Biochemist: The target is the CRISPR-associated endoribonuclease Cas2: MRYLLIYDITHDGTRSKVADVCLDYGLNRIQYSAFLGELSPAHQRELLLKVHQRLGKHGANIQLFPLDEKAWVGRKSIEREERQNNE

The starting minibinder is: SAESDAIISEAAEGLSEEEIRRFFRVAMETLERRARRRGGKDDERVRRRKRAILDLERRFLRAARRHAAA

The predicted pose of the binder on its target:
């Protein structure tokens, strides 16, 4: 299935690591923080797990949209709050 | 770039304008909700992200309109 991945990550190092994961899974960069390509169900789950691992404690929002007639129903996301005074 | 626009065009072949607007509405609402939780301290960054999302939507809509006219 074809997916659109959009993310908002403030920490530069973390943002680069997430972009690398997207490239490793064969997604095409269509914008600075947007990727587009085909993922099997297994690869889609693996991608999200690896992205989770790369985020560590850093704040982020990740949205993954399947591109079909029901794409918004199947949207998945990662939301992580910025940690400012805890570390 | 011409390559990224070609990739977008291929992806948009099966998408209606309504579907495209729904995707980017969700993306924009998520950005705005996240910005509100941070109290607006990153106003320029938020504006830049909004522009990026709107640009992406525009590129998808353009591609979808070309497919509909073909």
């Amino acid at each position: 299935m074809r997916y659109l991945l959009i993310y908002d990550i403030t920490h530069d190092g973390t943002r680069s690591k997430v972009a690398d994961v997207c490239l490793d899974y064969g997604l095409n960069r269509i914008q600075y923080s947007a990727f587009l390509g085909e993922l099997s169900p297994a690869h889609q789950r693996e991608l999200l797990l690896k992205v989770h691992q790369r985020l560590g404690k850093h704040g982020a929002n990740i949205q993954l949209f399947p591109l079909d007639e029901k794409a918004w129903v199947g949207r998945k996301s990662i939301e992580r709050e910025e940690r400012q005074n805890n570390e | 770039s011409a390559e990224s626009d070609a990739i977008i065009s291929e992806a948009a072949e099966g998408l209606s304008e309504e579907e495209i607007r729904r995707f980017f509405r969700v993306a924009m609402e998520t950005l705005e909700r996240r910005a509100r939780r941070r109290g607006g301290k990153d106003d320029e960054r938020v504006r830049r992200r909004k522009r990026a999302i709107l640009d992406l939507e525009r590129r998808f809509l353009r591609a979808a309109r070309r497919h509909a006219a073909a």

Structural biologist: Every structure and outcome here comes from prediction rather than measurement.

Biochemist: True or false: Phe24Lys, in the binder's second helix, weakens binding to the target.

Structural biologist: True, predicted binding becomes far weaker. Phe24 rests against the target's Leu4, and with lysine there the binder cannot be placed with confidence. A charged side chain is probably a poor partner for that hydrophobic surface.

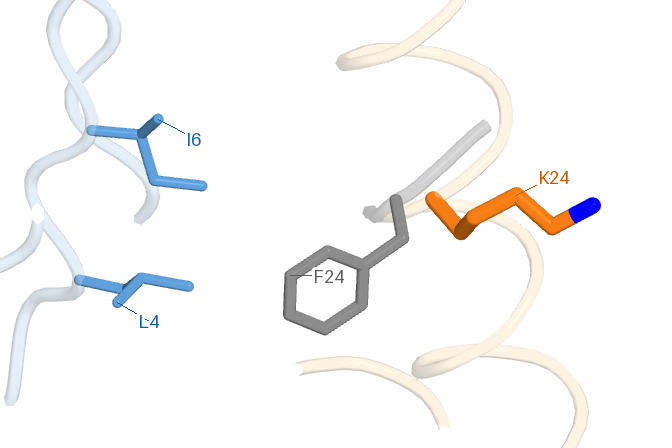
Phe24Lys overlaid on the parent pose, with the old side chain gray, the new one orange, and target residues Leu4 and Ile6 blue. Throughout, dashed lines are the polar contacts of just the one model drawn; the text goes by what most predictions agree on, which may be fewer bonds.

Biochemist: True or false: Leu15Ser, in the loop after the first helix, would boost the binder's affinity.

Structural biologist: False; predicted affinity goes down. Leu15 lies against the target's Leu67, whereas serine finds no lasting partner, and the binder's Glu19 also stops packing against the target's Glu69. A small polar residue may support this loop less well.

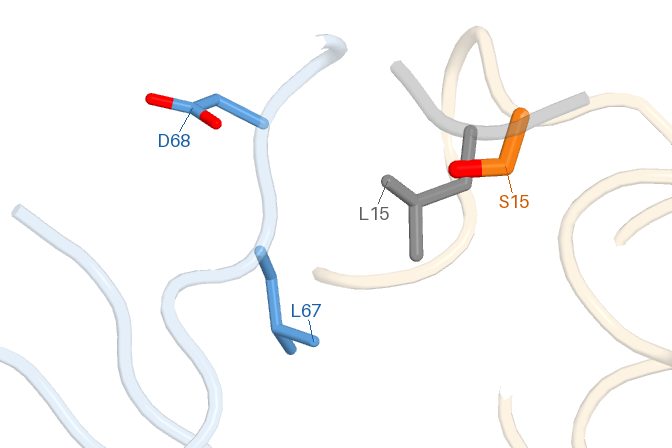
Leu15Ser beside target residues Leu67 and Asp68.

Biochemist: If Leu56Phe were adopted in the third helix, would it be worth keeping?

Structural biologist: No, modelled binding declines sharply. Leu56 fits against the target's Ile30 and Gln31, while the phenylalanine variant has no reliable binding position. Both side chains are hydrophobic, so the ring's bulk or shape is the likely problem.

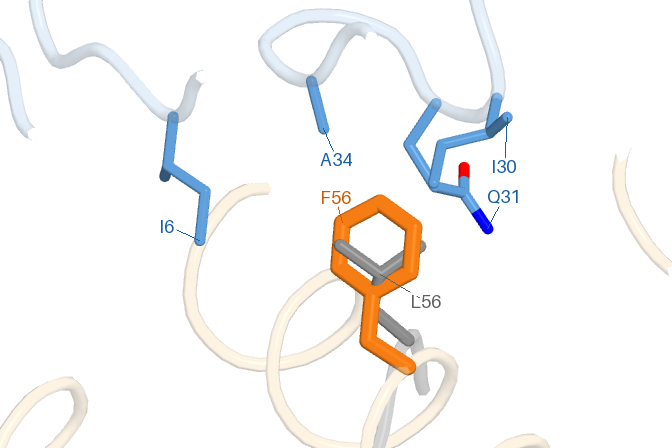
Leu56Phe with target residues Ile6, Ile30, Gln31 and Ala34.

Biochemist: Would Arg49Ala, in the same helix, make the binder better?

Structural biologist: Probably not; it looks worse in the prediction. Arg49 hydrogen-bonds to the backbone of the target's Tyr7, which alanine's methyl group cannot do. The binder's Arg34 also loses its salt bridge to the target's Glu79, and the binder's Arg45 ends up near the like-charged Arg15 of the target. A new hydrogen bond from binder Asp55 to target Gln31 apparently does not compensate.

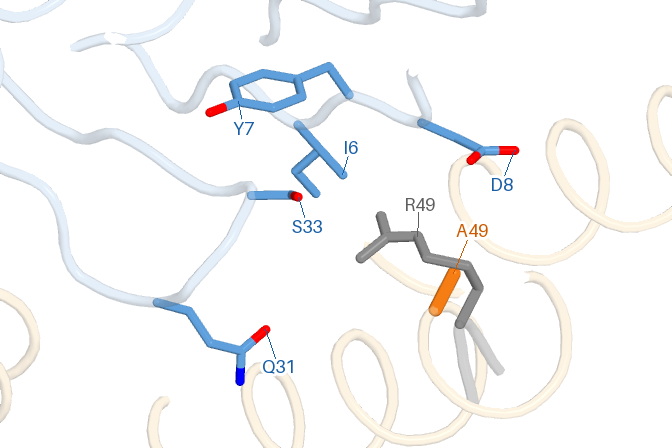
Arg49Ala with target residues Tyr7, Asp8 and Gln31.

Biochemist: What does Phe60Val, further along that helix, do to the strength of the complex?

Structural biologist: It is predicted to weaken it greatly. Phe60 only grazes the target's Leu4, Ile30 and Leu36, yet valine leaves the binder's placement uncertain. Such light contacts hardly explain the loss; perhaps the ring also supports the binder's own fold.

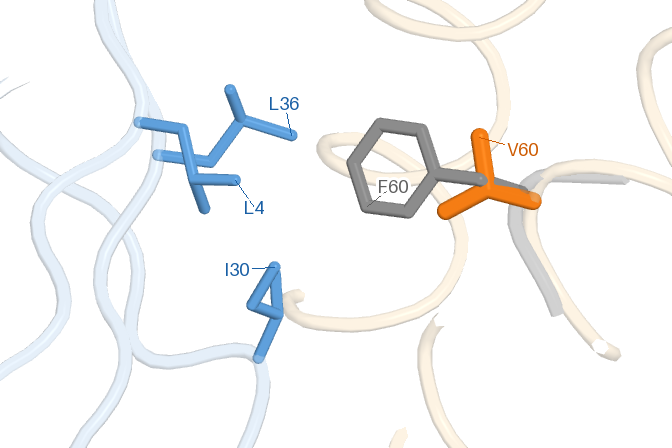
Phe60Val overlaid on the parent pose, with target residues Leu4, Ile30 and Leu36.

Biochemist: True or false: Leu56His makes this a weaker binder.

Structural biologist: True, it is expected to be much weaker. Leucine's packing against the target's Ile30 and Gln31 gives way to an uncertain complex. Histidine is more polar than phenylalanine, but both put a flat ring where a branched aliphatic chain seems to fit.

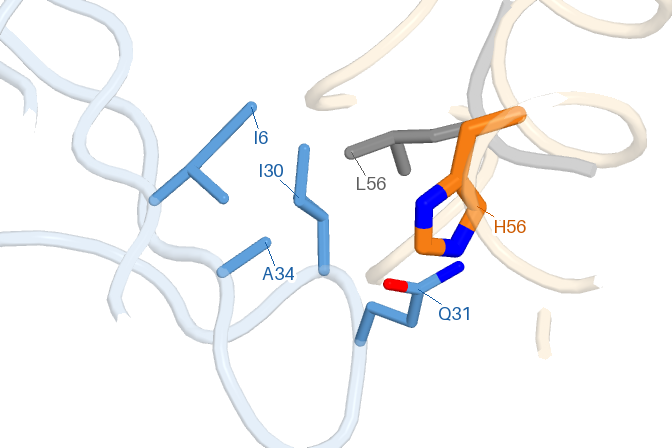
Leu56His overlaid on the parent pose, with target residues Ile30 and Gln31.

Biochemist: True or false: Leu15Val, back in the loop, would raise affinity.

Structural biologist: True, predicted affinity goes up, and this variant becomes the parent sequence. Like serine, valine gives up the contact with the target's Leu67, so that contact cannot be what separates them. Elsewhere, binder Thr30 now meets target Asn61, and binder Phe60 settles against target Leu4. A compact hydrophobic residue in the loop may help seat the helices.

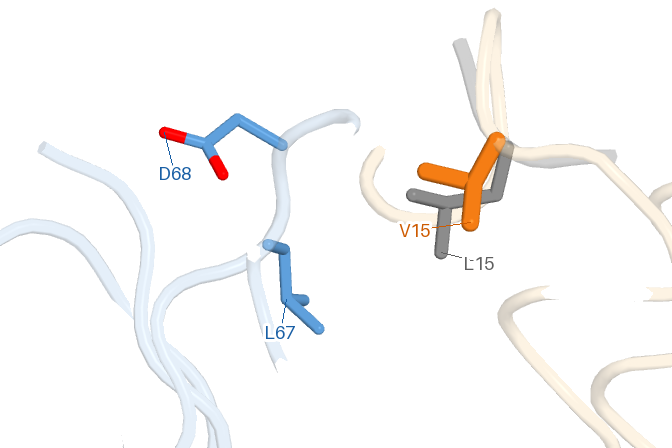
Leu15Val beside target residues Leu67 and Asp68.

Biochemist: Would Phe60Trp be worth keeping on that new parent sequence?

Structural biologist: No, computed binding falls steeply. Phe60 now sits against the target's Leu4 and Ile30, and tryptophan yields no dependable arrangement of the two chains. With the smaller valine also faring badly, I infer a narrow tolerance for size and shape here.

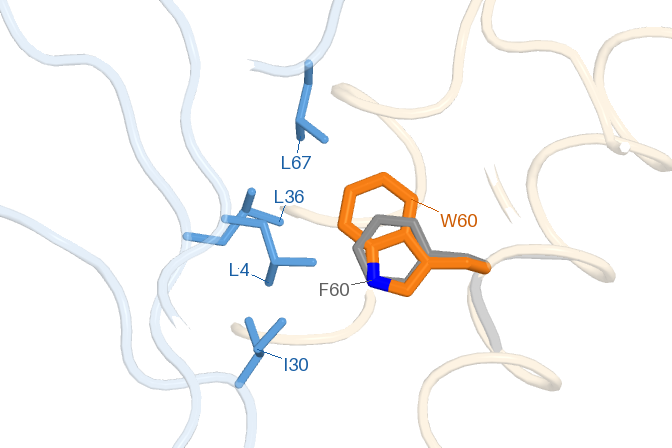
Phe60Trp overlaid on the parent pose, with target residues Leu4, Ile30 and Leu36.

Biochemist: Would Ile8Asn, in the first helix, improve the binder?

Structural biologist: Probably not; the prediction looks far worse. The binder's Ile8 touches the target's Ile30, and with asparagine no clear binding mode emerges. A polar amide presumably cannot replace the hydrophobic contact between two isoleucines, and asparagine is also a poor helix former.

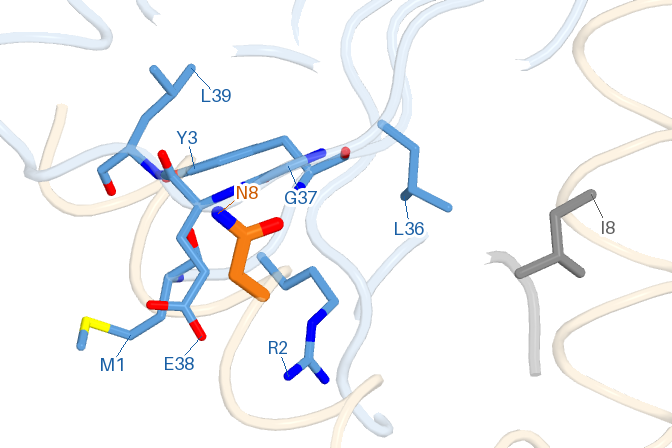
Ile8Asn overlaid on the parent pose, with target residues including Arg2, Tyr3 and Leu36.

Biochemist: What does Thr30Asn, in the second helix, do to the complex?

Structural biologist: It weakens it in the model. Thr30 contacts the target's Asn61 and Gln63, while asparagine keeps only Gln63. New packing appears elsewhere, with the binder's Phe23, Ala27 and Leu56 meeting the target's Trp72, Phe65 and Ile6 respectively, but it does not rescue the variant. Threonine's compact, branched shape may fit this polar patch better.

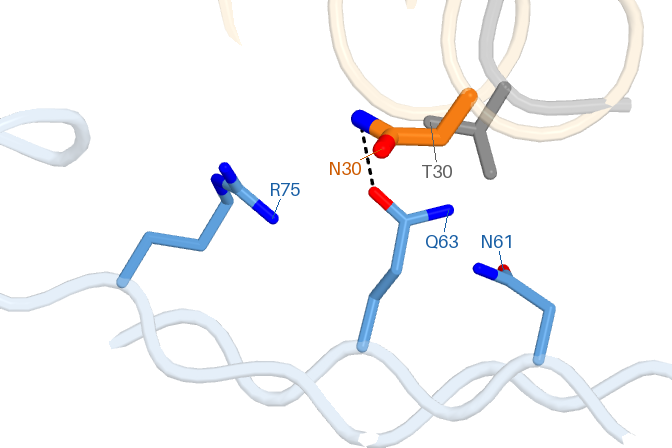
Thr30Asn with target residues Asn61, Gln63 and Arg75.

Biochemist: True or false: Asp55Ser, in the third helix, loosens the binder's hold on the target.

Structural biologist: True, predicted binding is far weaker. Aspartate and serine both merely brush the target's Gln31. Binder Arg49 gains packing against target Asp8, while binder Thr30 loses touch with target Asn61. These small shifts do not explain so large a drop.

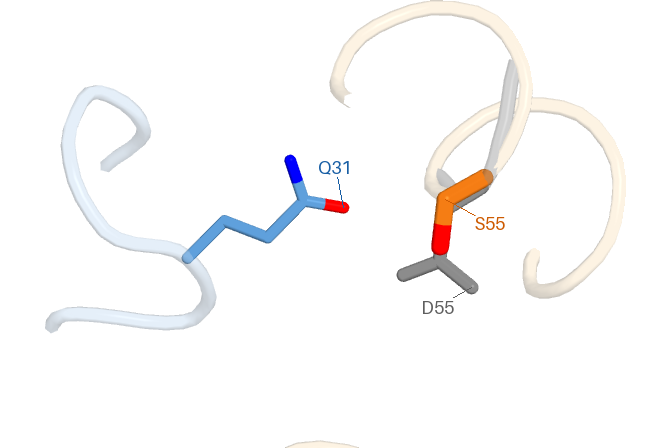
Asp55Ser beside target residue Gln31.

Biochemist: True or false: Asp55Thr would increase affinity.

Structural biologist: False; computed affinity drops a long way. Threonine also just skims the target's Gln31. The binder's Val15 and Phe23 pick up target Trp72, and its Leu56 reaches target Leu4, but its Val26 leaves target Phe65, and its Thr30 and Arg34 leave target Asn61. Both mutations at position 55 remove a negative charge, which might help stabilize this arginine-rich helix, though the contacts do not establish that.

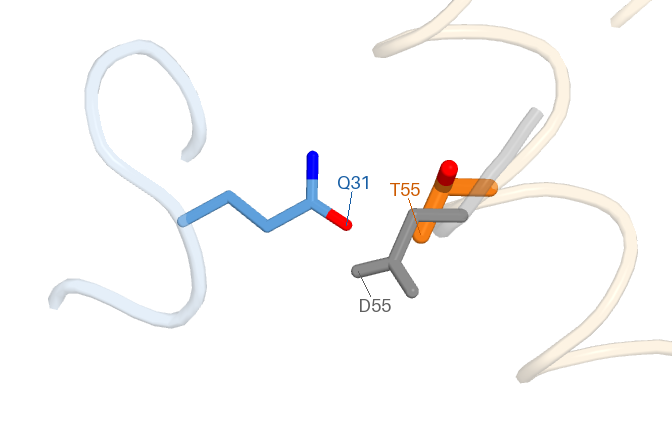
Asp55Thr beside target residue Gln31.

Biochemist: If Ala11Asp went into the first helix, would it be worth retaining?

Structural biologist: No, binding is predicted to decline severely. Ala11 lies against the target's Leu36, and the aspartate variant cannot be positioned reliably. Pressing a carboxylate against leucine would probably strip away its water without offering it a polar partner.

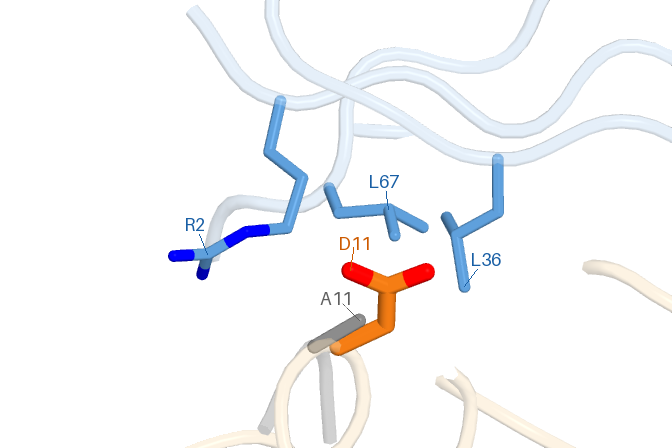
Ala11Asp overlaid on the parent pose, with target residues Arg2, Leu36 and Leu67.

Biochemist: Would Ile7His, one turn earlier, make a better binder?

Structural biologist: Probably not; it looks much worse in the model. Ile7 spans the target's Asn28 and Leu36, whereas histidine leaves the binding geometry in doubt. As at binder positions 8 and 11, this face of the helix seems to need nonpolar side chains.

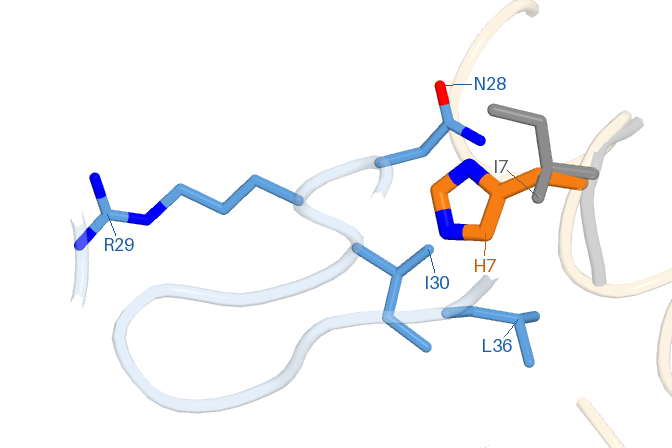
Ile7His overlaid on the parent pose, with target residues Asn28, Ile30 and Leu36.

Biochemist: How does Phe23Ile, in the second helix, affect the strength of the complex?

Structural biologist: It is predicted to strengthen it greatly, and it joins Leu15Val in the parent sequence. Phe23 contacts the target's Phe65, Leu67 and Ala71, and isoleucine keeps Phe65 and Ala71. Meanwhile, the backbones of binder Ala11 and Glu13 gain hydrogen bonds to target Arg2, and binder Glu19 gains one to the backbone of target Ala71. The smaller hydrophobic side chain may let neighboring parts of the binder sit closer.

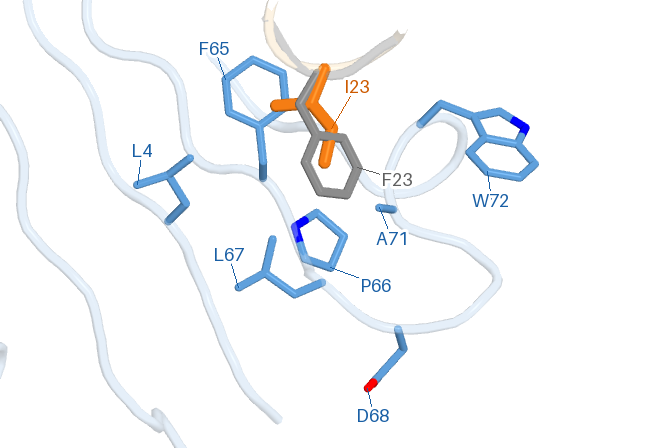
Phe23Ile with target residues Phe65, Leu67, Ala71 and Trp72.

Biochemist: True or false: Leu56Ser weakens binding relative to this parent sequence.

Structural biologist: True, modelled binding becomes far weaker. Leucine covers the target's Ile30 and Gln31, but serine gives no trustworthy bound structure. It probably offers too little hydrophobic surface. Taken with phenylalanine and histidine, this suggests that both leucine's shape and its nonpolar character matter.

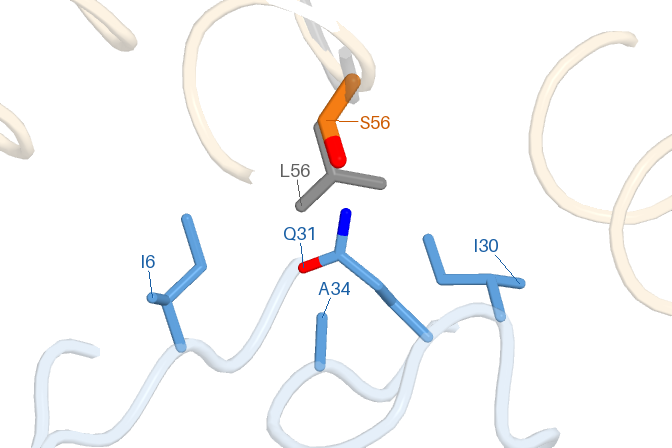
Leu56Ser overlaid on the parent pose, with target residues Ile30 and Gln31.

Biochemist: True or false: Glu19Tyr, near the start of the second helix, would boost affinity.

Structural biologist: True, expected affinity rises, and the parent sequence takes on this mutation too. Glu19 touches the target's Ala71 and hydrogen-bonds to its backbone. Tyrosine instead bonds to the backbone of the target's Pro66 and lies along its Leu67, Asp68, Glu69 and Trp72. The ring plausibly suits this stretch because it covers more surface and removes a negative charge near two acidic residues.

Nearby, binder Arg22 gains a salt bridge to target Glu69, and binder Ala27 meets target Phe65. The binder's Val26 trades the target's Arg75 for Trp72, while binder Ile23 lets go of target Ala71.

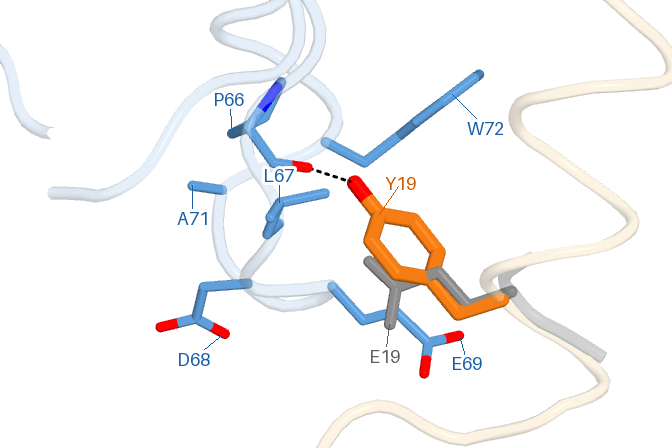
Glu19Tyr with target residues Pro66, Leu67, Asp68, Glu69, Ala71 and Trp72.

Biochemist: If Phe60Tyr were adopted, would it earn its place?

Structural biologist: No, predicted binding declines dramatically. In this parent sequence, Phe60 nestles among the target's Leu4, Ile30 and Leu36, and one added hydroxyl is enough to make the complex uncertain. That hydrophobic patch may offer it neither room nor a hydrogen-bond partner.

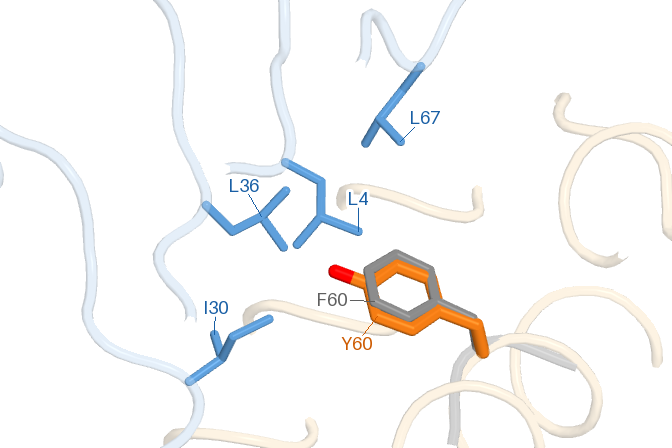
Phe60Tyr overlaid on the parent pose, with target residues Leu4, Ile30 and Leu36.

Biochemist: Would Ala11Ile make the binder better?

Structural biologist: Probably not; predicted binding looks about the same, so the parent sequence keeps alanine. Isoleucine retains the contact with the target's Leu36, and adds packing and a hydrogen bond from its own backbone to the target's Arg2. Target Leu36 also gains the binder's Ile8 as a partner while losing the binder's Ile7. There seems to be room here, which suggests that aspartate's problem is charge rather than size.

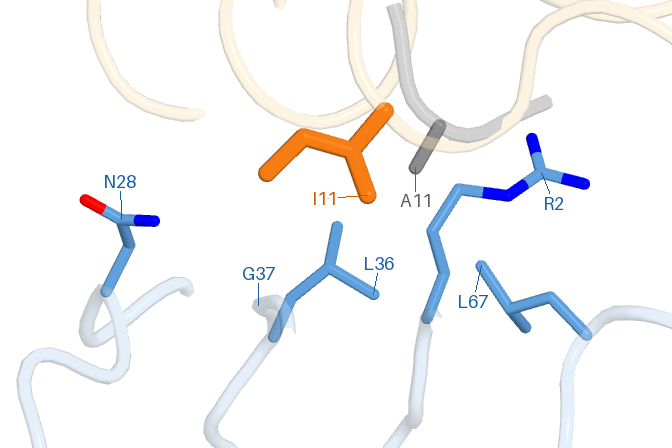
Ala11Ile with target residues Arg2, Asn28 and Leu36.

Biochemist: Which variant ranks best overall?

Structural biologist: The one combining Leu15Val, Glu19Tyr and Phe23Ile, which has a confidently modelled interface and is predicted to bind far better than the starting design. Its sequence is: SAESDAIISEAAEGVSEEYIRRIFRVAMETLERRARRRGGKDDERVRRRKRAILDLERRFLRAARRHAAA

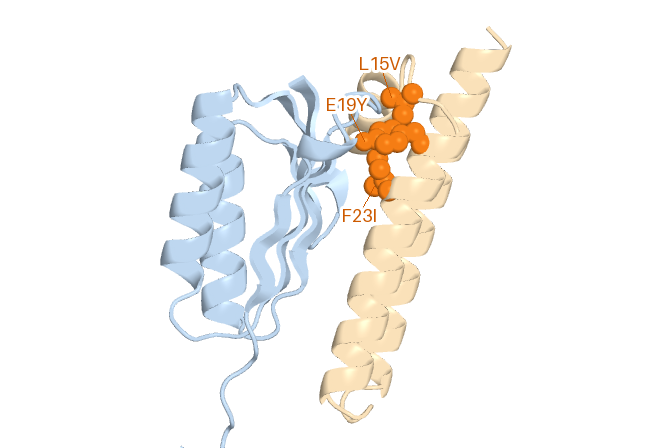
The whole final complex, with the target pale blue, the binder pale orange, and the binder's changed side chains, Val15, Tyr19 and Ile23, as orange spheres.

Biochemist: So what does this target want from a binder?

Structural biologist: The predictions favor a closely fitted hydrophobic face over the target's strand residues Leu4, Ile30 and Leu36, supplied by the binder's Ile7, Ile8, Ala11, Phe24, Leu56 and Phe60. Leucine at 56 and phenylalanine at 60 far outrank every replacement tried, while position 11 accepts alanine or isoleucine. Toward the target's stretch from Phe65 to Trp72, they favor isoleucine at binder position 23 and tyrosine at 19, which combines broad packing with a hydrogen bond. Valine is preferred at loop position 15, apparently for indirect reasons.

Polar contacts complete the modelled interface. The binder's arginines at 22, 33, 34, 37 and 45 form salt bridges with the acidic target residues Asp8, Glu69, Glu79 and Glu81. Binder Arg49 and Arg59 hydrogen-bond to the target's backbone, and binder Thr30 to target Gln63. Of these binder residues, only Arg49 and Thr30 are tested by mutation, and the predictions favor keeping both, along with Asp55 despite its slight contact. They disfavor polar or charged side chains on the hydrophobic face, rings at position 56, and shrinking, enlarging or adding a hydroxyl to the side chain at 60.